The target was a winged helix-turn-helix transcriptional regulator from Bacillota, possibly just one domain of the protein. The site was a surface of helices, strands and loops that mixed charged and hydrophobic side chains, and the binder was a 113-residue nanobody.

Target sequence: MLRLYNHKFKCEMELTVYLISGKWKIPILWNLKEGTMRFAEIKRQLGSVTPKMLTQQLRELEEANLVKRLVYAEIPPRVEYSLTEDAISILPILKQLSQWGTNYYHKHKVE

Starting nanobody: QVQLVESGGGLVQPGRSLRLSCAASGYDLGDYGSAWYRQAPGKQRELVASITSSGTTKYADSVKGRFTISRDNGKNTVYLQMNSLKPEDTAVYYCNVGGPAYWGQGTQVTVSS

Backbone model:
């Protein structure tokens, strides 16, 4: 039994799923590997995500310490998002999952 | 462990050129975006140029047409070619990869008569 973020998890895999599962979290992390981005840049890269959904997804990623929200003292203030070290450390694993998915598709695709 | 080592800075006269290098170890630059930032005394660190993992580049308006960012994946190195240098380009230049998580120590560029 693991406890983190006011949640209980049966095992480490359940924690991992909690942190990164869903439609938008992995795509957000994948885009931020290119560098820091403003909200509008992230939204444009994702395409069909609503502003409300993107706000919630970024909040959850920030609470999970996978995304950092950066505020620069300008007029008006400039706000950007970047990856944390925790998020950077998972990216090689996500690349391997992507490769597994590619192999699965080719094995199972209908011609 | 990730390490970034900048080199190629120095003192040059206005109108001259410098080439900065940032050699990476501990990760593959081809999988991430890379960027050059600079910080002049008393100013905030600012983005100078960036290059995505697919090779798309962006530049600050103040350096467009004068600076060129590039990457050599075989040498795991990102470069900044700085032409037509001006005194206002004087700063410490930093290499950055994958957002603020990985930074080099910086290399000083001074443009002065």

All structures here were modeled, and every effect on binding is a prediction rather than a measurement. Residues are numbered sequentially along each chain, without an antibody numbering scheme. Each mutant was made from, and compared with, the best design so far, called the working design. Substitutions are always in the nanobody.

The first mutant was Asp31Glu + Gly98Asp. In CDR1, Asp31 packed and formed a salt bridge with target Lys95, and its backbone hydrogen-bonded to target Lys33. Gly98, in CDR3, grazed target Lys33 and Ile88. Predicted binding was far weaker, and no reliable complex emerged. A carboxylate near hydrophobic Ile88 may have been costly, but the two substitutions were not separated.

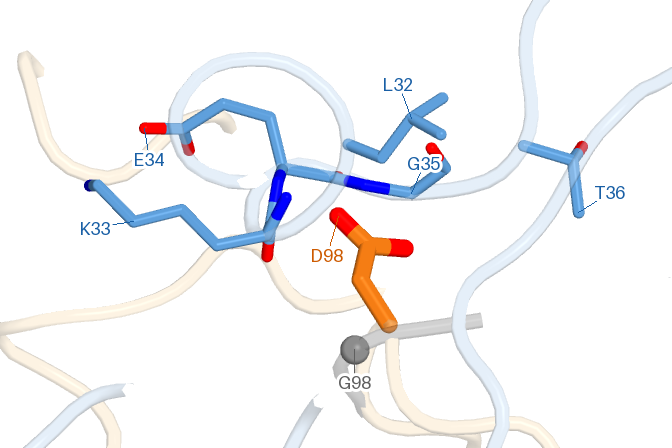
Gly98Asp, overlaid on the earlier pose near target residues Leu32 to Thr36, with the old side chain gray, the new one orange and the target blue. The close-ups each come from a single predicted structure, whose polar contacts are dashed; the description keeps to bonds found in a majority of the models.

Next came Tyr32Ala + Gly98Ala + Pro100Gly + Tyr102Met. CDR1's Tyr32 rested on target Lys33 and Leu91. In CDR3, Gly98 had only its light contacts, Pro100 lay against target Ser82, and Tyr102 against target Ile88. This mutant was predicted to bind more tightly and became the working design. Ala98 packed on target Lys33 and Leu83, and Met102 on target Glu85, while Ala32 and Gly100 made little contact. Trimming bulky residues may have let the loops settle, although Asp31 lost its backbone bond and no substitution could be credited alone.

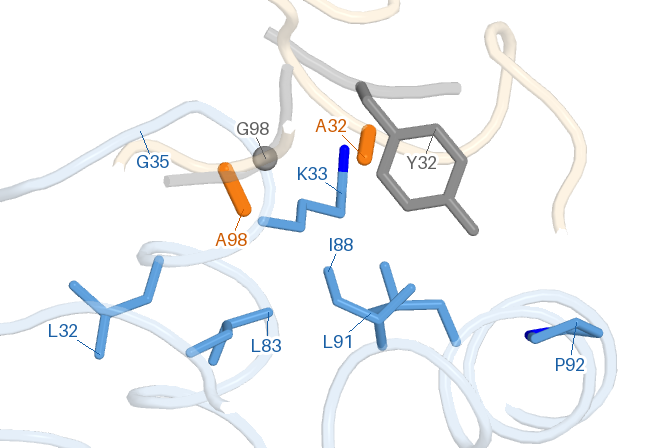
Gly98Ala and Tyr32Ala, with target Lys33, Leu83, Ile88 and Leu91.

Tyr27Leu + Gly33Asp altered CDR1, where Tyr27 packed on target Ile88 and Gly33 shared a backbone hydrogen bond with target Lys33. The pair was predicted to be very harmful, and the model could not place the binder with confidence. Aspartate might have been repelled by target Glu34, though the leucine could also have contributed.

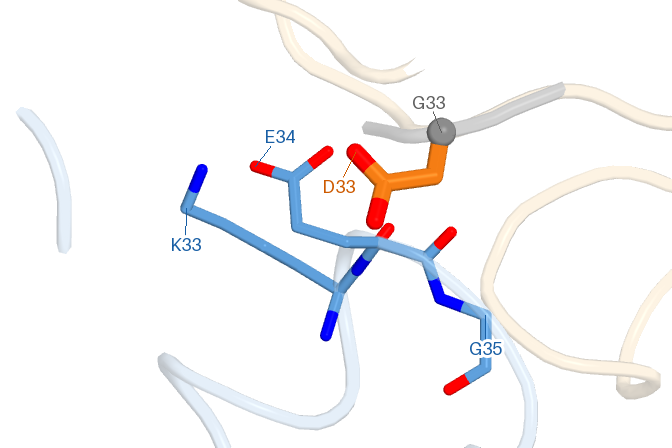
Gly33Asp, overlaid on the earlier pose, with target Lys33, Glu34 and Gly35.

In Ser53Asn + Gly99Val, the original CDR2 serine hydrogen-bonded to target Lys33 and Glu34, and the CDR3 glycine brushed target Gly35, Thr36, Leu70 and Ser82. The combination was expected to reduce affinity sharply. No dependable pose was found, perhaps because one or both larger side chains lacked room.

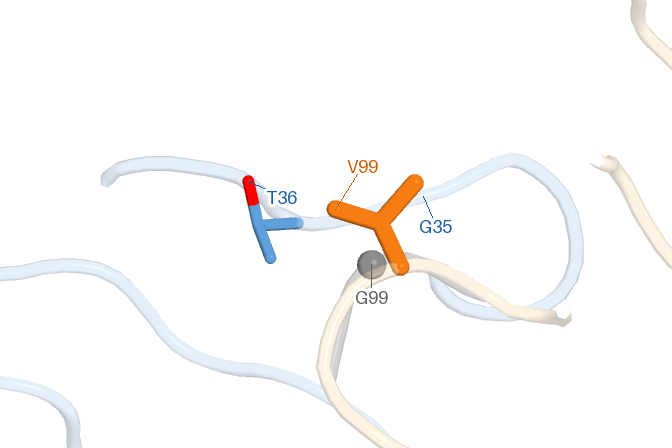
Gly99Val beside target Gly35 and Thr36.

Asp31Thr + Ala32Trp + Ser53His + Met102His spanned all three CDRs. Asp31 held the salt bridge to target Lys95, Ala32 skimmed target Lys33, Glu34 and Leu91, Ser53 bonded to target Lys33 and Glu34, and Met102 lay on target Glu85. Predicted binding was much weaker, with no credible docking. Crowding by the new rings was one possible cause among several.

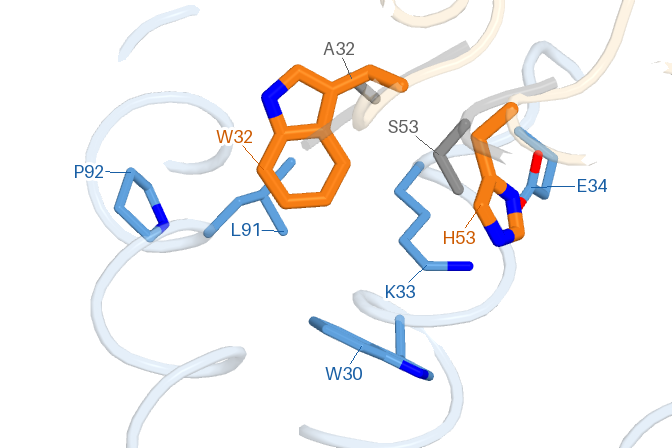
Ala32Trp and Ser53His, with target Trp30, Lys33, Glu34 and Leu91.

Asp31Asn replaced the salt-bridge partner of target Lys95 with a neutral residue of similar shape. It was predicted to be harmless, though no improvement, and was not kept. Asn31 packed on target Pro92, while binder Tyr27 and Ala98 gained contacts with target Ile88. Either the salt bridge was worth little, as is common for exposed ion pairs, or these contacts compensated.

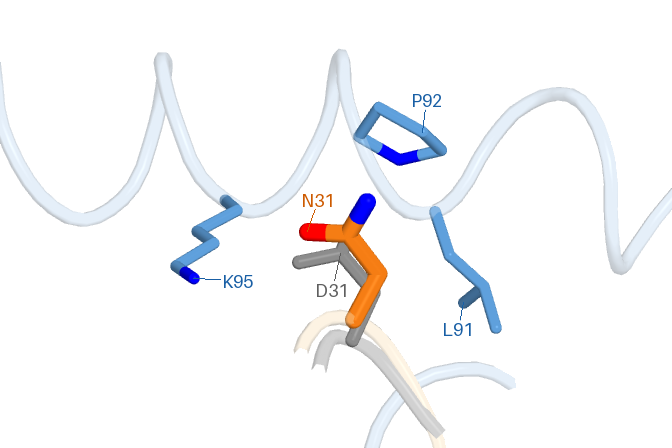
Asp31Asn near target Leu91, Pro92 and Lys95.

Gly33Glu added a side chain where the binder's backbone met that of target Lys33. Predicted binding was essentially unchanged, so the glycine stayed. The backbone bond survived and Glu33 packed on target Glu34. A flexible side chain could apparently fit here, even beside a like charge.

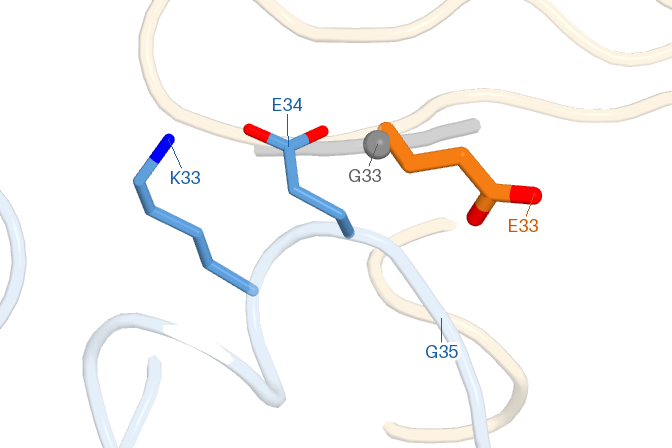
Gly33Glu with target Lys33, Glu34 and Gly35.

Ser53Gly removed the hydroxyl that hydrogen-bonded to target Lys33 and Glu34. The mutant was predicted to bind more weakly. Gly53 kept only the backbone bond to target Glu34, suggesting that the hydroxyl had been useful against this charged patch.

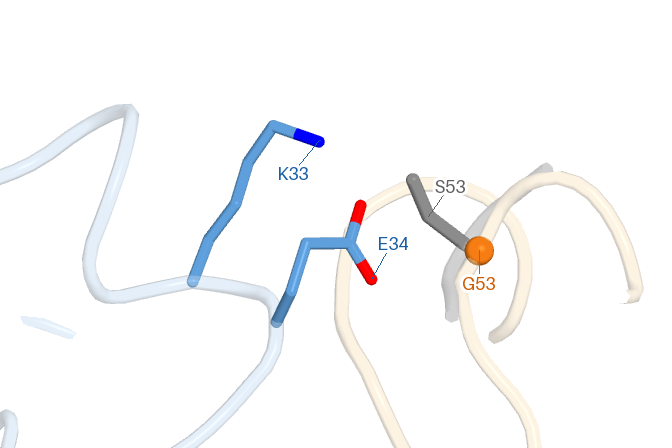
Ser53Gly beside target Lys33 and Glu34.

Tyr27Val exchanged the ring resting on target Ile88 for a small branched side chain. It was expected to enhance affinity and was carried forward. Val27 still packed on Ile88. Binder Asp31 regained its backbone bond to target Lys33, and framework Gln44 bonded to target Arg78, although Ser53 lost its bond to target Lys33. The compact residue probably preserved the hydrophobic contact while letting the binder reseat.

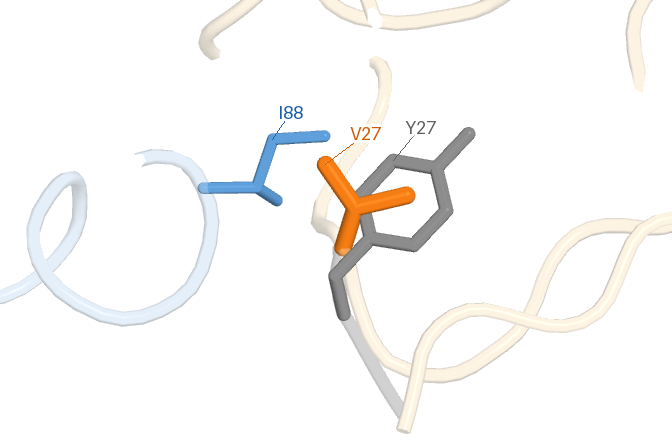
Tyr27Val against target Ile88.

In this working design, Gly99 formed a backbone-to-backbone hydrogen bond with target Leu83, a strand residue. Gly99Leu put a hydrophobic side chain there, and predicted binding was weaker. Leu99 packed on target Thr84, Glu85 and Ile88, while the bond to Leu83 passed to binder Ala98. CDR3 seemed to have shifted to make room, at a cost the new packing did not repay.

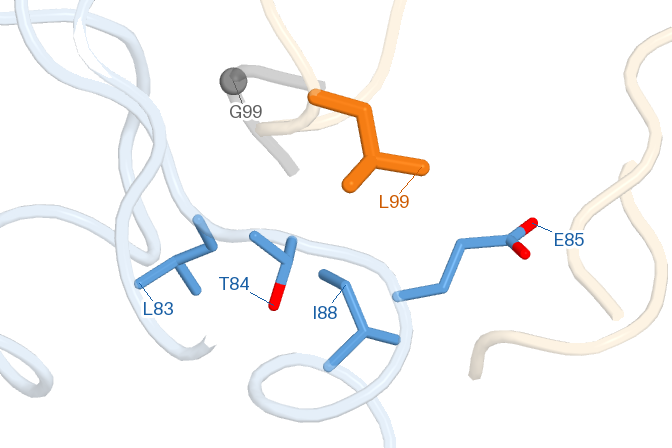
Gly99Leu, with the old binder overlaid on the new pose, near target Leu83, Thr84, Glu85 and Ile88.

Gly99Asp placed a charge at the same backbone contact with target Leu83. This was predicted to be strongly harmful. Asp99 packed on target Gly35 and Thr36 and hydrogen-bonded to Thr36, but its own bond to Leu83 was gone. The new bonds probably could not offset that loss and the cost of stripping water from a carboxylate.

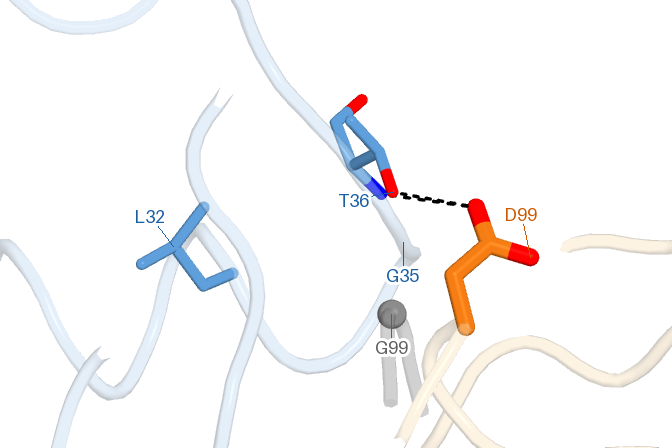
Gly99Asp with target Leu32, Gly35 and Thr36.

Ser53Ile + Gly99Ala changed the serine bonded to target Glu34 and the glycine bonded to target Leu83. The mutant was predicted to bind far more weakly and had no trustworthy pose. Isoleucine lacked the hydroxyl, and even a methyl group might have crowded position 99, but their effects could not be told apart.

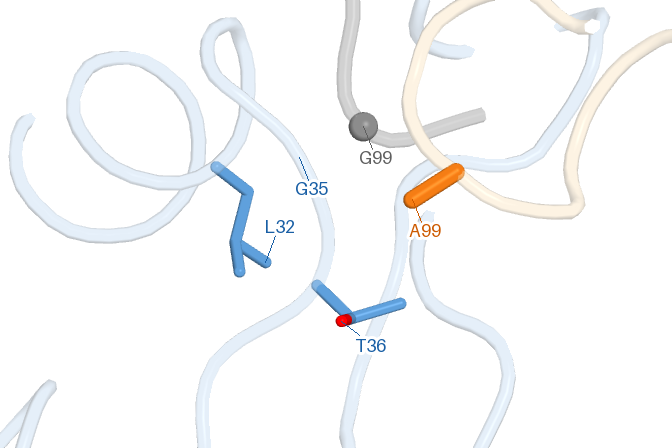
Gly99Ala near target Leu32, Gly35 and Thr36.

Val27Tyr + Asp31Gln + Gly33Gln + Ala98Gln followed. Val27 and Ala98 both packed on target Ile88, Asp31 engaged target Lys33 and Lys95, and Gly33 bonded through its backbone to target Lys33 and Glu34. A large drop in affinity was expected, and the binder's placement was uncertain. Undoing the favorable valine and putting a polar group near Ile88 were both plausible contributors.

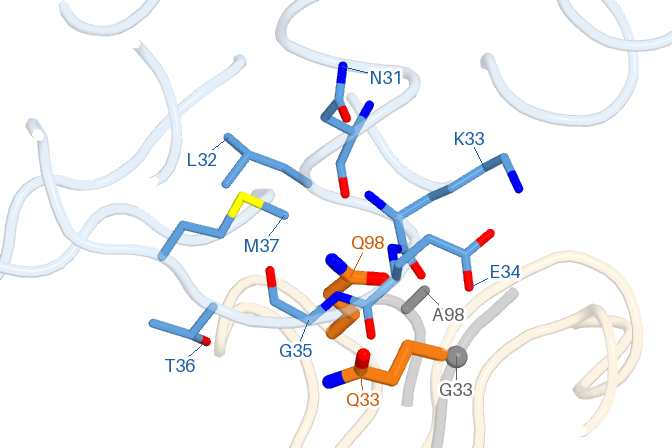
Ala98Gln and Gly33Gln, overlaid on the earlier pose, with target residues Asn31 to Met37.

Gly33Tyr introduced a ring at the backbone contact with target Lys33 and Glu34. Predicted binding was far weaker. Tyr33 kept the bond to Lys33 and packed on target Glu34 and Gly35, yet binder Gly99 and Ala101 both lost their backbone bonds to target Leu83. Unlike the flexible glutamate tried earlier, the rigid ring may have levered CDR3 off the strand.

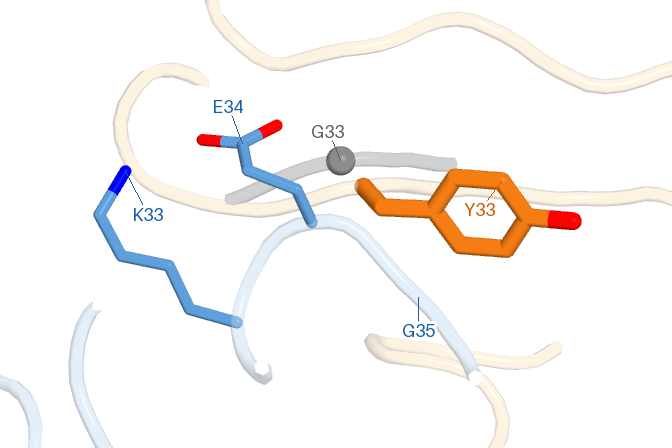
Gly33Tyr with target Lys33, Glu34 and Gly35.

Gly100Met lengthened a CDR3 residue that only grazed target Ser82, Leu83 and Ile88. It was predicted to be neutral and was not adopted. Met100 packed on target Ile88, while Asp31 and Gln44 gave up some contacts. This position evidently had more room than its neighbor, but filling it brought no net gain.

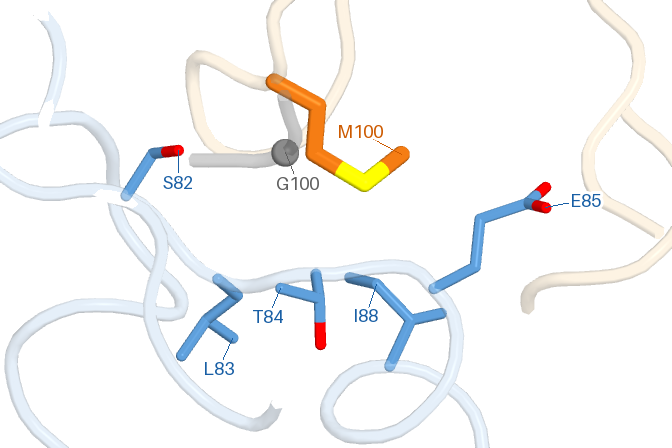
Gly100Met alongside target Ser82 to Glu85 and Ile88.

Thr52His + Asn96Gln changed residues in slight contact with the target, CDR2's Thr52 at Glu34 and CDR3's Asn96 at Thr36. The pair was predicted to be helpful and entered the working design. His52 packed on target Glu34, Gln96 hydrogen-bonded to target Thr36, and framework Gln44 packed on target Tyr72. The longer polar side chains probably closed small gaps, though neither was tested alone.

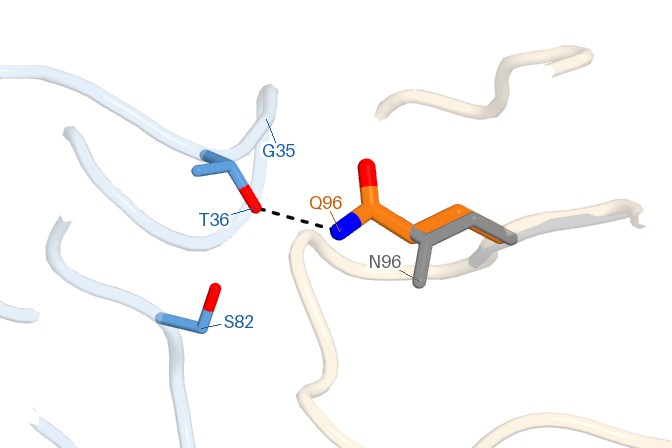
Asn96Gln near target Gly35, Thr36 and Ser82.

Gly99Tyr placed an aromatic residue at the backbone bond to target Leu83. It was expected to reduce affinity greatly, and no convincing complex was obtained. As with leucine and aspartate, a side chain seemed incompatible with this close approach to the strand.

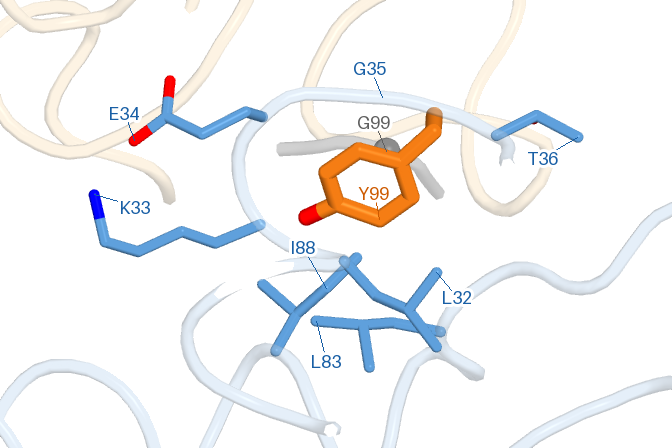
Gly99Tyr with target Leu32 to Thr36, Leu83 and Ile88.

In Gly26Leu + Ser53Glu + Val97Leu + Gly99Thr, the original Gly26 (CDR1) and Val97 (CDR3) brushed target Ile88, Ser53 bonded to target Glu34, and Gly99 to target Leu83. The mutant was predicted to bind much more weakly, with no reliable pose. Repulsion between binder Glu53 and target Glu34, or the loss of Gly99, could each have contributed.

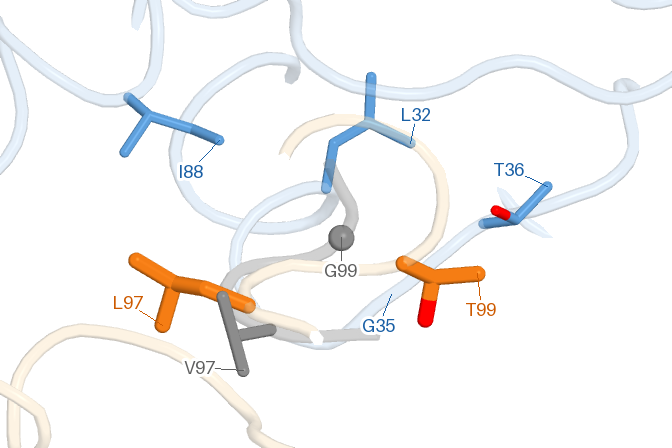
Gly99Thr and Val97Leu, with target Leu32, Gly35, Thr36 and Ile88.

The best design overall therefore carried Tyr27Val + Tyr32Ala + Thr52His + Asn96Gln + Gly98Ala + Pro100Gly + Tyr102Met. Its interface was modeled with confidence, and it was predicted to bind far more tightly than the starting nanobody.

Final nanobody: QVQLVESGGGLVQPGRSLRLSCAASGVDLGDAGSAWYRQAPGKQRELVASIHSSGTTKYADSVKGRFTISRDNGKNTVYLQMNSLKPEDTAVYYCQVAGGAMWGQGTQVTVSS

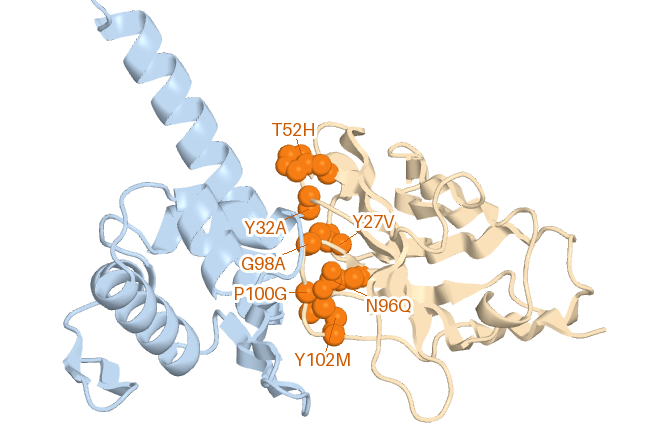
The whole final complex, with the target pale blue, the binder pale orange and the side chains that differ from the start as orange spheres.

Taken together, the predictions favored a binder that brought its backbone close to the target, with Gly99 and Ala101 bonded to target Leu83, and Asp31 and Gly33 bonded to target Lys33. Glycine was preferred at position 99, where every replacement, alone or in combination, came with weaker predicted binding. Position 33 accepted glutamate but not tyrosine, and position 100 accepted methionine without benefit.

Around target Ile88, the models favored nonaromatic hydrophobic side chains: Val27, Ala98 and Met102, joined by framework Val2. Of these, only Val27 was shown to help on its own. Target Glu34 and Thr36 suited polar partners, namely the small hydroxyl of Ser53 and the jointly introduced His52 and Gln96. The salt bridge from Asp31 to target Lys95 appeared replaceable. The predictions argued against adding a side chain at position 99, a bulky ring at position 33, or removing the Ser53 hydroxyl, and they gave little reward for extra packing that disturbed the backbone bonds to the target strand.